# Binding the strand and helices of a Roadblock domain

An exposed β-strand poses a particular chemical problem. Its backbone is already hydrogen-bonded to water, so a binder has to replace those bonds while also fitting the side chains nearby. Our site had such a strand, flanked by helices and loops, on a Roadblock/LAMTOR2 domain-containing protein from Pseudomonadota.

The target sequence was: MSRSSELMKLPGTVAAGLFSRKGFLEEFEGTLTQAEAEEMAGLCAAITLTMEMQGRLLGRLADQSGWDDCYGWVTWGPEMSIVAIHDSLCVVQGGQASFNQLVKAMTESAGTEPVKPGGKGEPNADIG

We began with this 65-residue minibinder: MKFTIDGIEITITIKISSSKKGKYIIINIKIREGDDEKNYGWMFPFDPMPDPNDIDSEIEEVKAQ

All structures and binding effects here were computed, not measured, and they may be mistaken. The binder's fourth strand paired with the target's strand, and its helix lay against target Phe99 to Lys104. Each mutant carried one replacement in the binder and was compared with the parent sequence, the best design up to that point.

## 1. Methionine 49 to serine

We started in the binder's loop, where Met49 rested on target Tyr71. So, the serine mutant versus the parent sequence: they were predicted to bind about the same. Serine still touched Tyr71 and added a hydrogen bond, but the binder's Pro45 and Asp47 lost backbone bonds. Gains and losses may have cancelled.

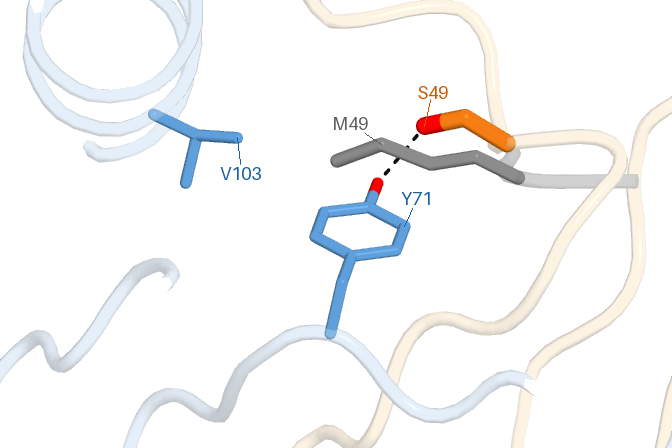
Methionine 49 to serine near target Tyr71 and Val103, with the old side chain gray, the new one orange and target residues blue. Each close-up shows one of several predicted models, with close polar atoms joined by dashes; a bond that most other predictions lack is treated as absent in the text.

## 2. Glycine 41 to methionine

In the fourth strand, Gly41 hydrogen-bonded through its backbone to target Thr75 and Trp76. With methionine in place, predicted binding was far worse. The mutant had no reliable pose to inspect, but a long side chain probably could not fit where the strands met.

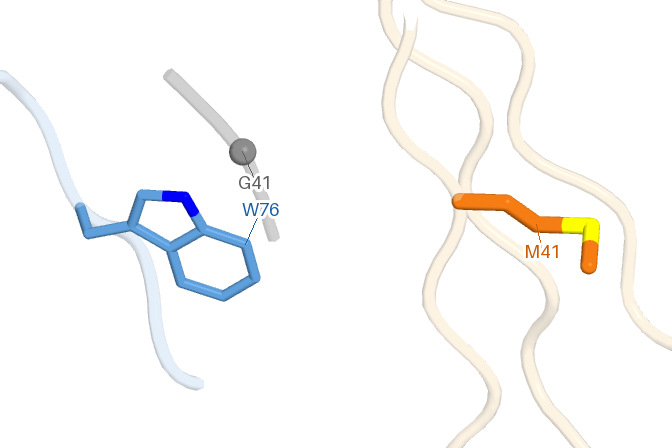
Glycine 41 to methionine, overlaid on the parent's pose beside target Trp76.

## 3. Aspartate 47 to asparagine

The loop residue Asp47 hydrogen-bonded to target Gly66 and Tyr71 and sat near target Asp69. The asparagine mutant was expected to bind more tightly, and it became the parent sequence. Asn47 bonded to the backbone of Gly66 and Asp69 and lay against Tyr71. The amide likely relieved repulsion between neighbouring negative charges, and unlike a carboxylate it could donate hydrogen bonds.

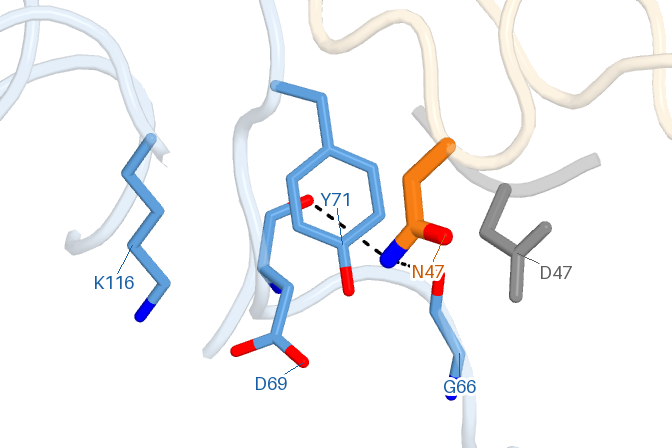
Aspartate 47 to asparagine among target Gly66, Asp69, Tyr71 and Lys116.

## 4. Asparagine 53 to aspartate

Near the start of the binder's helix, Asn53 made a backbone hydrogen bond to target Asn100. Carrying aspartate, the binder roughly matched the parent sequence in predicted binding. The bond remained, presumably because it did not depend on the side chain.

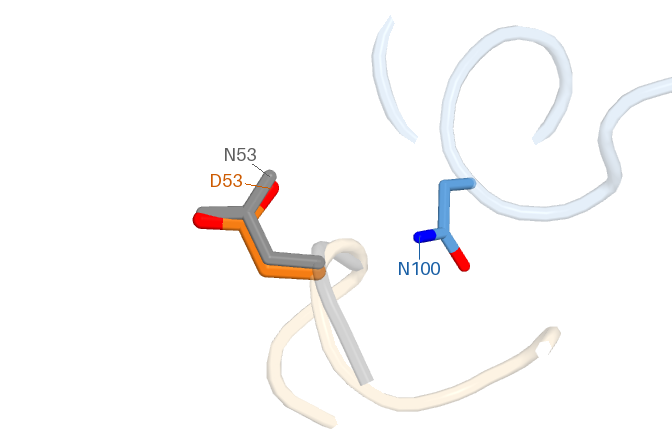
Asparagine 53 to aspartate beside target Asn100.

## 5. Proline 52 to tyrosine

Next door, Pro52 touched target Lys104 and bonded through its backbone to target Asn100. Set against the parent sequence, the tyrosine mutant came out about level in modelled affinity. The ring also reached target Val103 and Thr107, but the binder's Trp42 and Phe44 lost some packing, perhaps offsetting the gain.

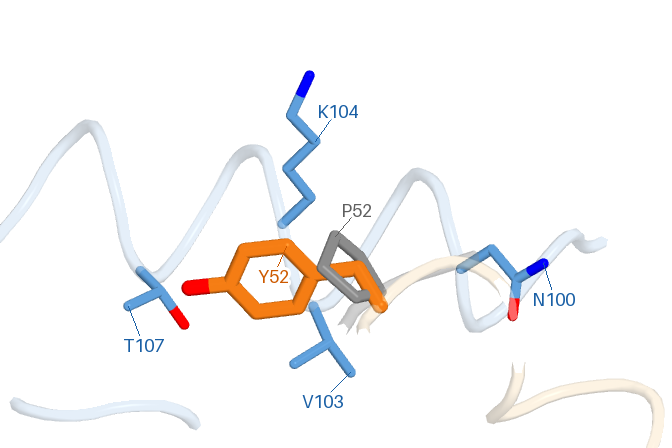
Proline 52 to tyrosine with target Asn100, Val103, Lys104 and Thr107.

## 6. Proline 52 to valine

The same proline, against target Asn100 and Lys104, now became valine. With this replacement, the binder was predicted to hold the target about equally well. Valine kept those contacts and added target Val103. Apparently the position accepted quite different shapes without rewarding them.

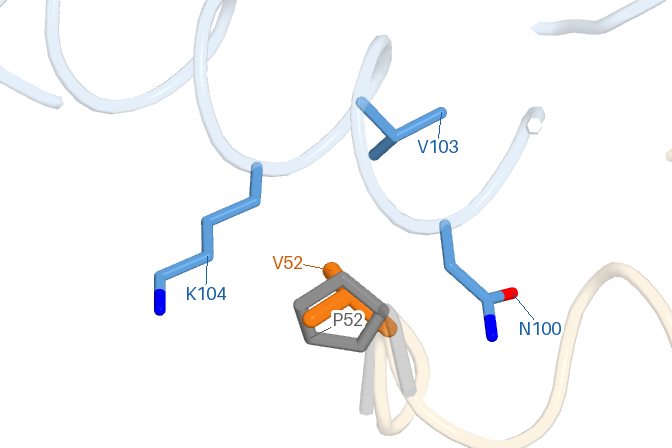
Proline 52 to valine with target Asn100, Val103 and Lys104.

## 7. Isoleucine 55 to methionine

Further along the helix, Ile55 lay against target Phe99 and Val103, with a backbone bond to target Asn100. The methionine mutant was expected to bind about as well as the parent sequence. It lost Phe99 but kept Val103 and Asn100, so a flexible nonpolar chain seemed an adequate substitute.

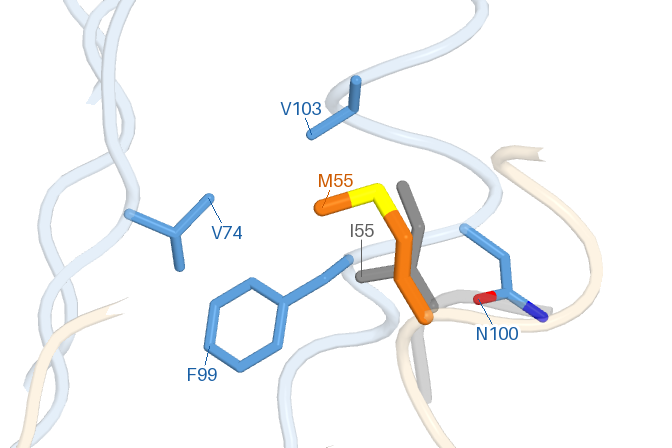
Isoleucine 55 to methionine near target Val74, Phe99, Asn100 and Val103.

## 8. Serine 18 to histidine

In the second strand, Ser18 only grazed target Gln64 and Trp67. The binder carrying histidine was on a par with the parent sequence in computed binding. Histidine lay against both residues and hydrogen-bonded to Gln64. Such a bond may do little more than replace one to water.

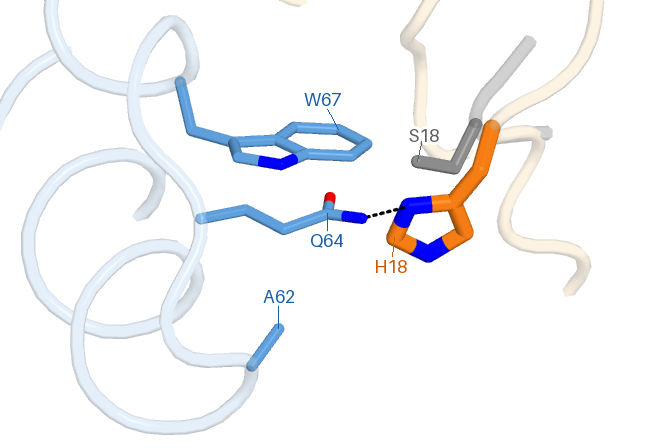
Serine 18 to histidine near target Ala62, Gln64 and Trp67.

## 9. Asparagine 53 to histidine

We returned to Asn53 and its backbone bond to target Asn100. So, histidine versus the parent sequence: predicted binding was about the same. The bond survived, as it had with aspartate, again suggesting that the backbone did the work here.

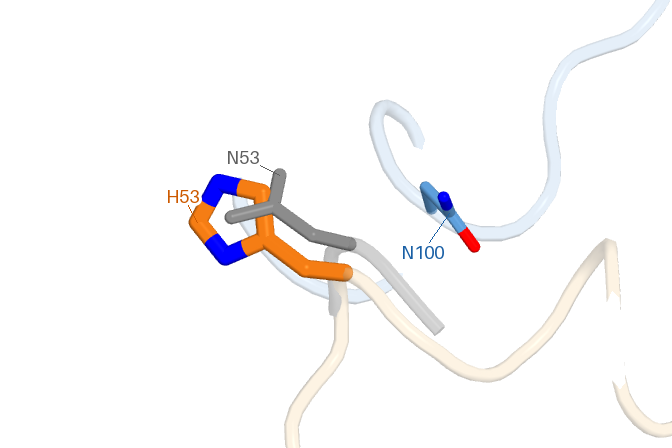
Asparagine 53 to histidine beside target Asn100.

## 10. Tryptophan 42 to isoleucine

On the fourth strand, Trp42 covered target Met51 and Thr75. With isoleucine in place, modelled binding hardly changed. Isoleucine kept Thr75 and exchanged Met51 for target Trp73. A smaller hydrophobe, branched in the way that strands favor, was apparently enough.

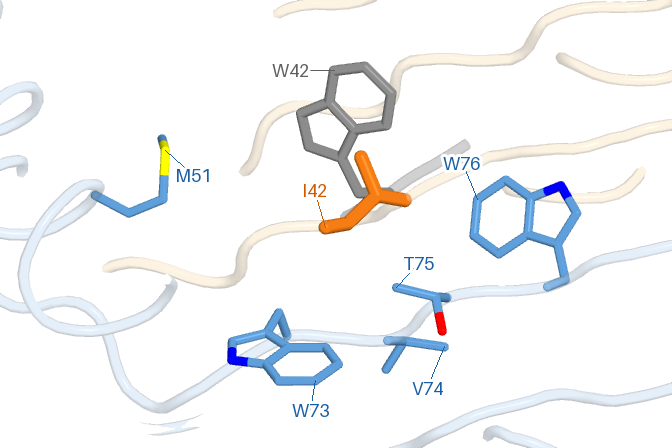
Tryptophan 42 to isoleucine near target Met51, Trp73, Val74, Thr75 and Trp76.

## 11. Lysine 23 to alanine

From the third strand, Lys23 stretched over target Gly66 and Trp67 and hydrogen-bonded to the backbone of target Ser65. The alanine mutant was expected to bind less tightly than the parent sequence. Of those contacts, only Trp67 remained. A methyl group probably could not replace lysine's reach and polar tip along this loop.

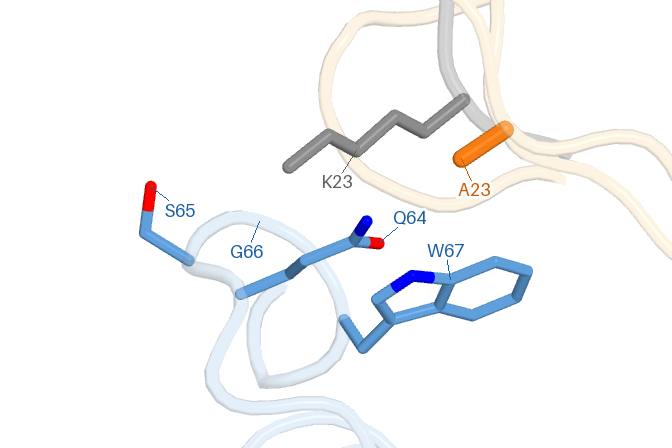
Lysine 23 to alanine beside target Gln64, Ser65, Gly66 and Trp67.

## 12. Isoleucine 26 to aspartate

In the same strand, Ile26 leaned on target Trp76. The binder carrying aspartate fell far below the parent sequence in predicted binding. No dependable pose emerged. Burying a carboxylate against the indole ring would likely be costly, and aspartate might also have unsettled the binder's own sheet.

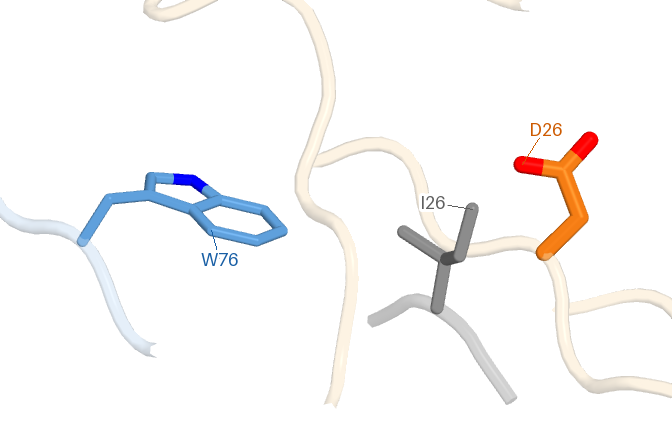
Isoleucine 26 to aspartate, overlaid on the parent's pose beside target Trp76.

## 13. Phenylalanine 44 to alanine

Back on the fourth strand, Phe44 touched target Met51, Gln54 and Trp73. Set against the parent sequence, the alanine mutant was predicted to bind more tightly, and it was carried forward. Alanine kept only Met51, and the binder's Pro45 lost a backbone bond. The contacts did not explain the gain, though the ring may have been crowded.

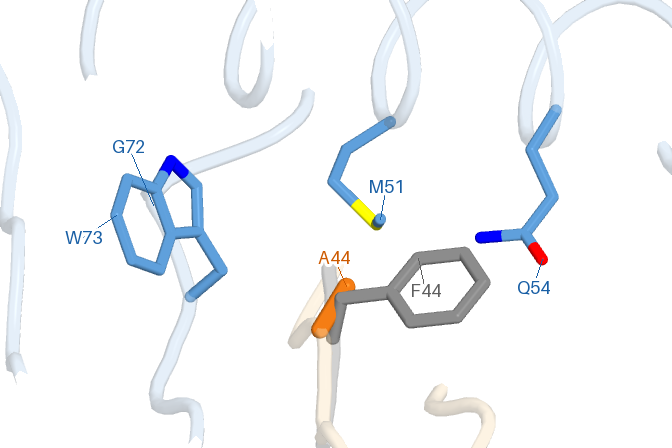
Phenylalanine 44 to alanine near target Met51, Gln54, Gly72 and Trp73.

## 14. Methionine 43 to valine

Its neighbour Met43 paired with the backbone of target Val74 and rested on target Trp76. With valine in place, predicted binding was weaker. Valine kept both contacts and even packed against Val74, so no lost partner accounted for the result. Perhaps the short, branched chain filled the space less well.

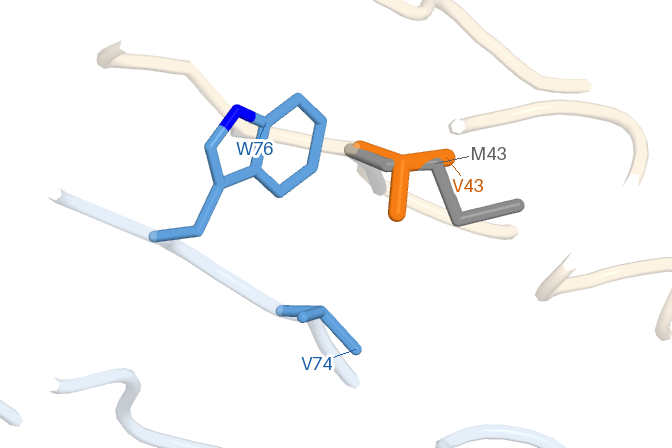
Methionine 43 to valine beside target Val74 and Trp76.

## 15. Proline 45 to phenylalanine

At the end of that strand, Pro45 bonded to the backbone of target Tyr71 and touched target Gly72. The phenylalanine mutant was expected to bind more tightly, and it became the parent sequence. Phe45 paired with both Tyr71 and Gly72 and packed against target Gly72, Trp73, Val74, Ile85 and Val103. The ring likely filled a hydrophobic pocket, and the replacement also supplied the backbone NH that proline lacks.

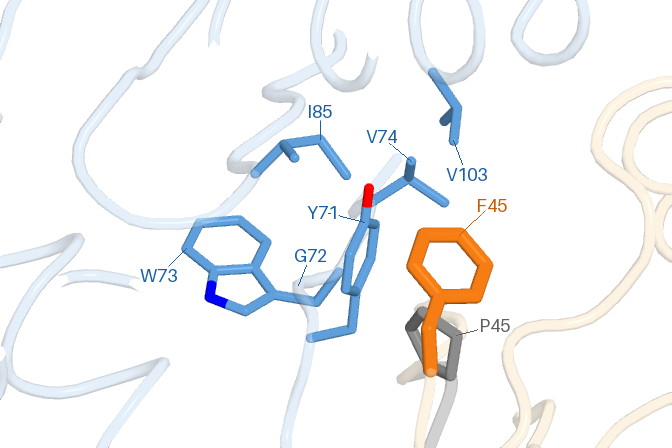
Proline 45 to phenylalanine among target Tyr71, Gly72, Trp73, Val74, Ile85 and Val103.

## 16. Isoleucine 16 to leucine

In the second strand, Ile16 sat against target Trp67. The binder carrying leucine roughly equalled the parent sequence in computed affinity. Leucine also reached target Leu58, while the binder's Ile25 lost both Leu58 and Trp67. The packing seemed merely to have been redistributed.

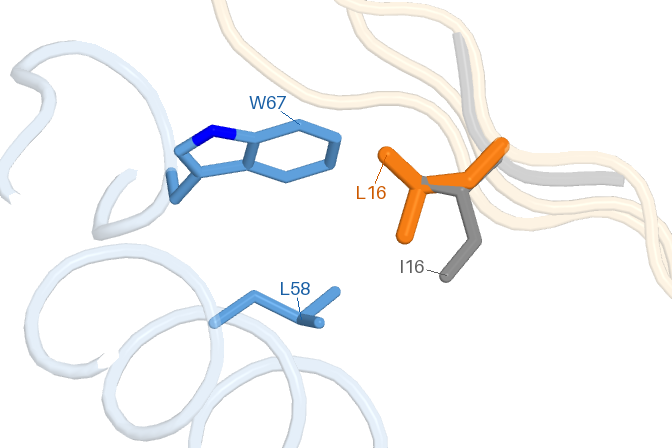
Isoleucine 16 to leucine beside target Leu58 and Trp67.

## 17. Aspartate 54 to glutamate

On the helix, Asp54 just brushed target Asn100. So, glutamate versus the parent sequence: the two were predicted to bind alike. Glutamate was equally remote, probably leaving the same charge in much the same surroundings.

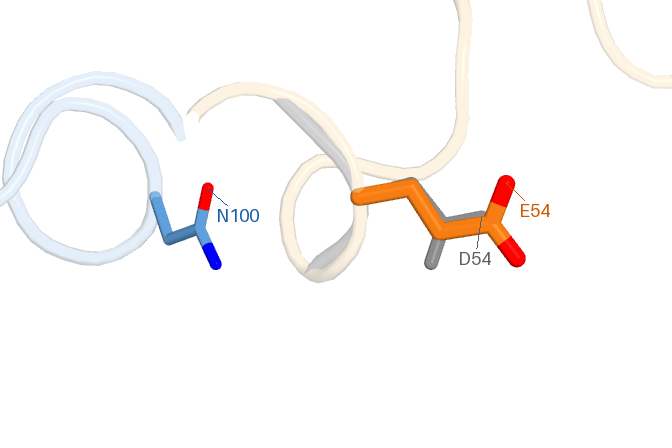
Aspartate 54 to glutamate near target Asn100.

## 18. Serine 17 to glutamate

Ser17, in the second strand, made only glancing contact with target Trp67. With glutamate in place, expected binding stayed about the same. The new side chain hardly met the target either, which probably explained why its charge was tolerated.

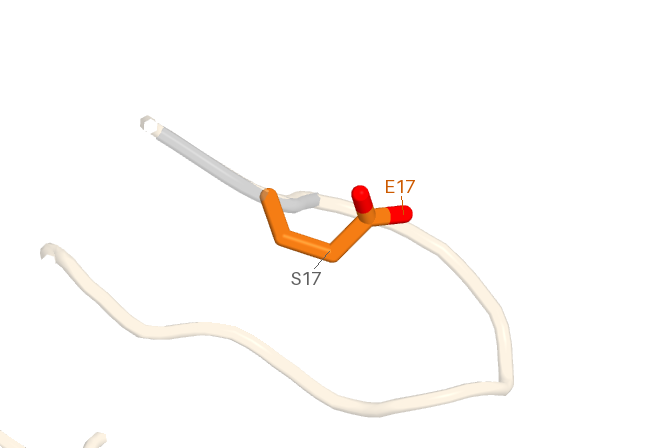
Serine 17 to glutamate, with no target residue close enough to be drawn.

## 19. Isoleucine 55 to arginine

Ile55 in the helix touched target Val103 and bonded through its backbone to target Asn100. The arginine mutant was expected to bind far less tightly than the parent sequence. Arginine scarcely reached Asn100, and the interface rearranged, with the binder's Ile26, Asn28 and Met43 all losing target Trp76. Since methionine had been tolerated, the likely trouble was a bulky, charged group on a nonpolar patch.

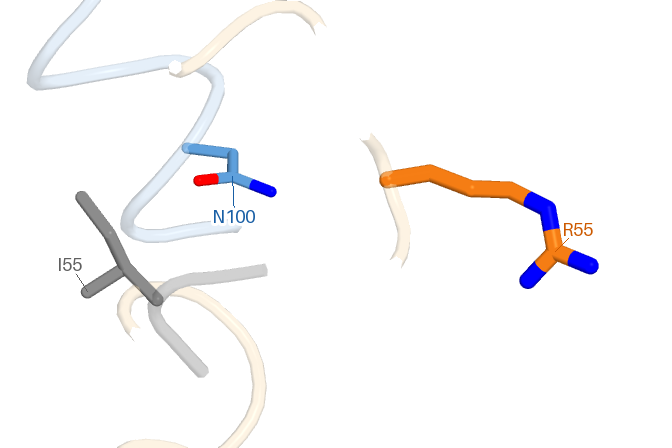
Isoleucine 55 to arginine near target Asn100, with the old binder overlaid on the new pose.

## What the predictions favored

The best design combined aspartate 47 to asparagine, phenylalanine 44 to alanine and proline 45 to phenylalanine. It had a confidently modelled interface and was predicted to bind far better than the starting design.

Its sequence was: MKFTIDGIEITITIKISSSKKGKYIIINIKIREGDDEKNYGWMAFFNPMPDPNDIDSEIEEVKAQ

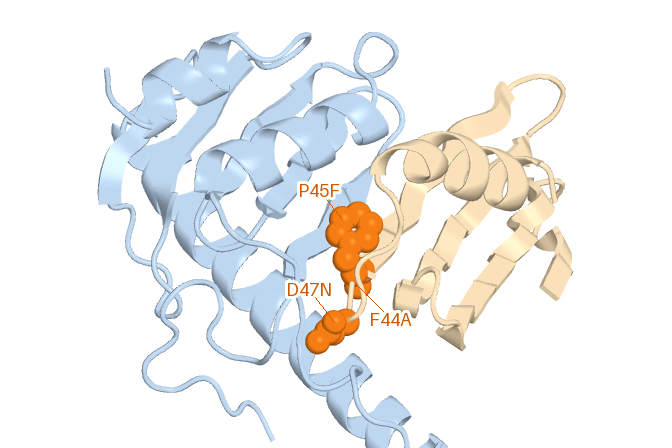
The final complex, with the target pale blue, the binder pale orange and the side chains that differ from the start as orange spheres.

The predictions favored a binder that paired its residues 41 to 45 with the target's strand from Tyr71 to Trp76. They preferred glycine at 41, methionine over valine at 43, a small side chain at 44 and an aromatic ring at 45, reaching target Ile85 and Val103. Beside the target's loop, they favored a neutral amide at binder position 47 and the long, polar-tipped lysine at 23.

They also favored nonpolar side chains at binder position 26, against target Trp76, and at 55, against target Val103. The binder's Asp56 hydrogen-bonded to target Ser98 through Asn100, but was never varied. Binder positions 16 to 18, 42, 49 and 52 to 54 tolerated what was tried. The things to avoid, on these predictions, were bulk at 41, a negative charge facing target Asp69, and charged side chains at 26 or 55.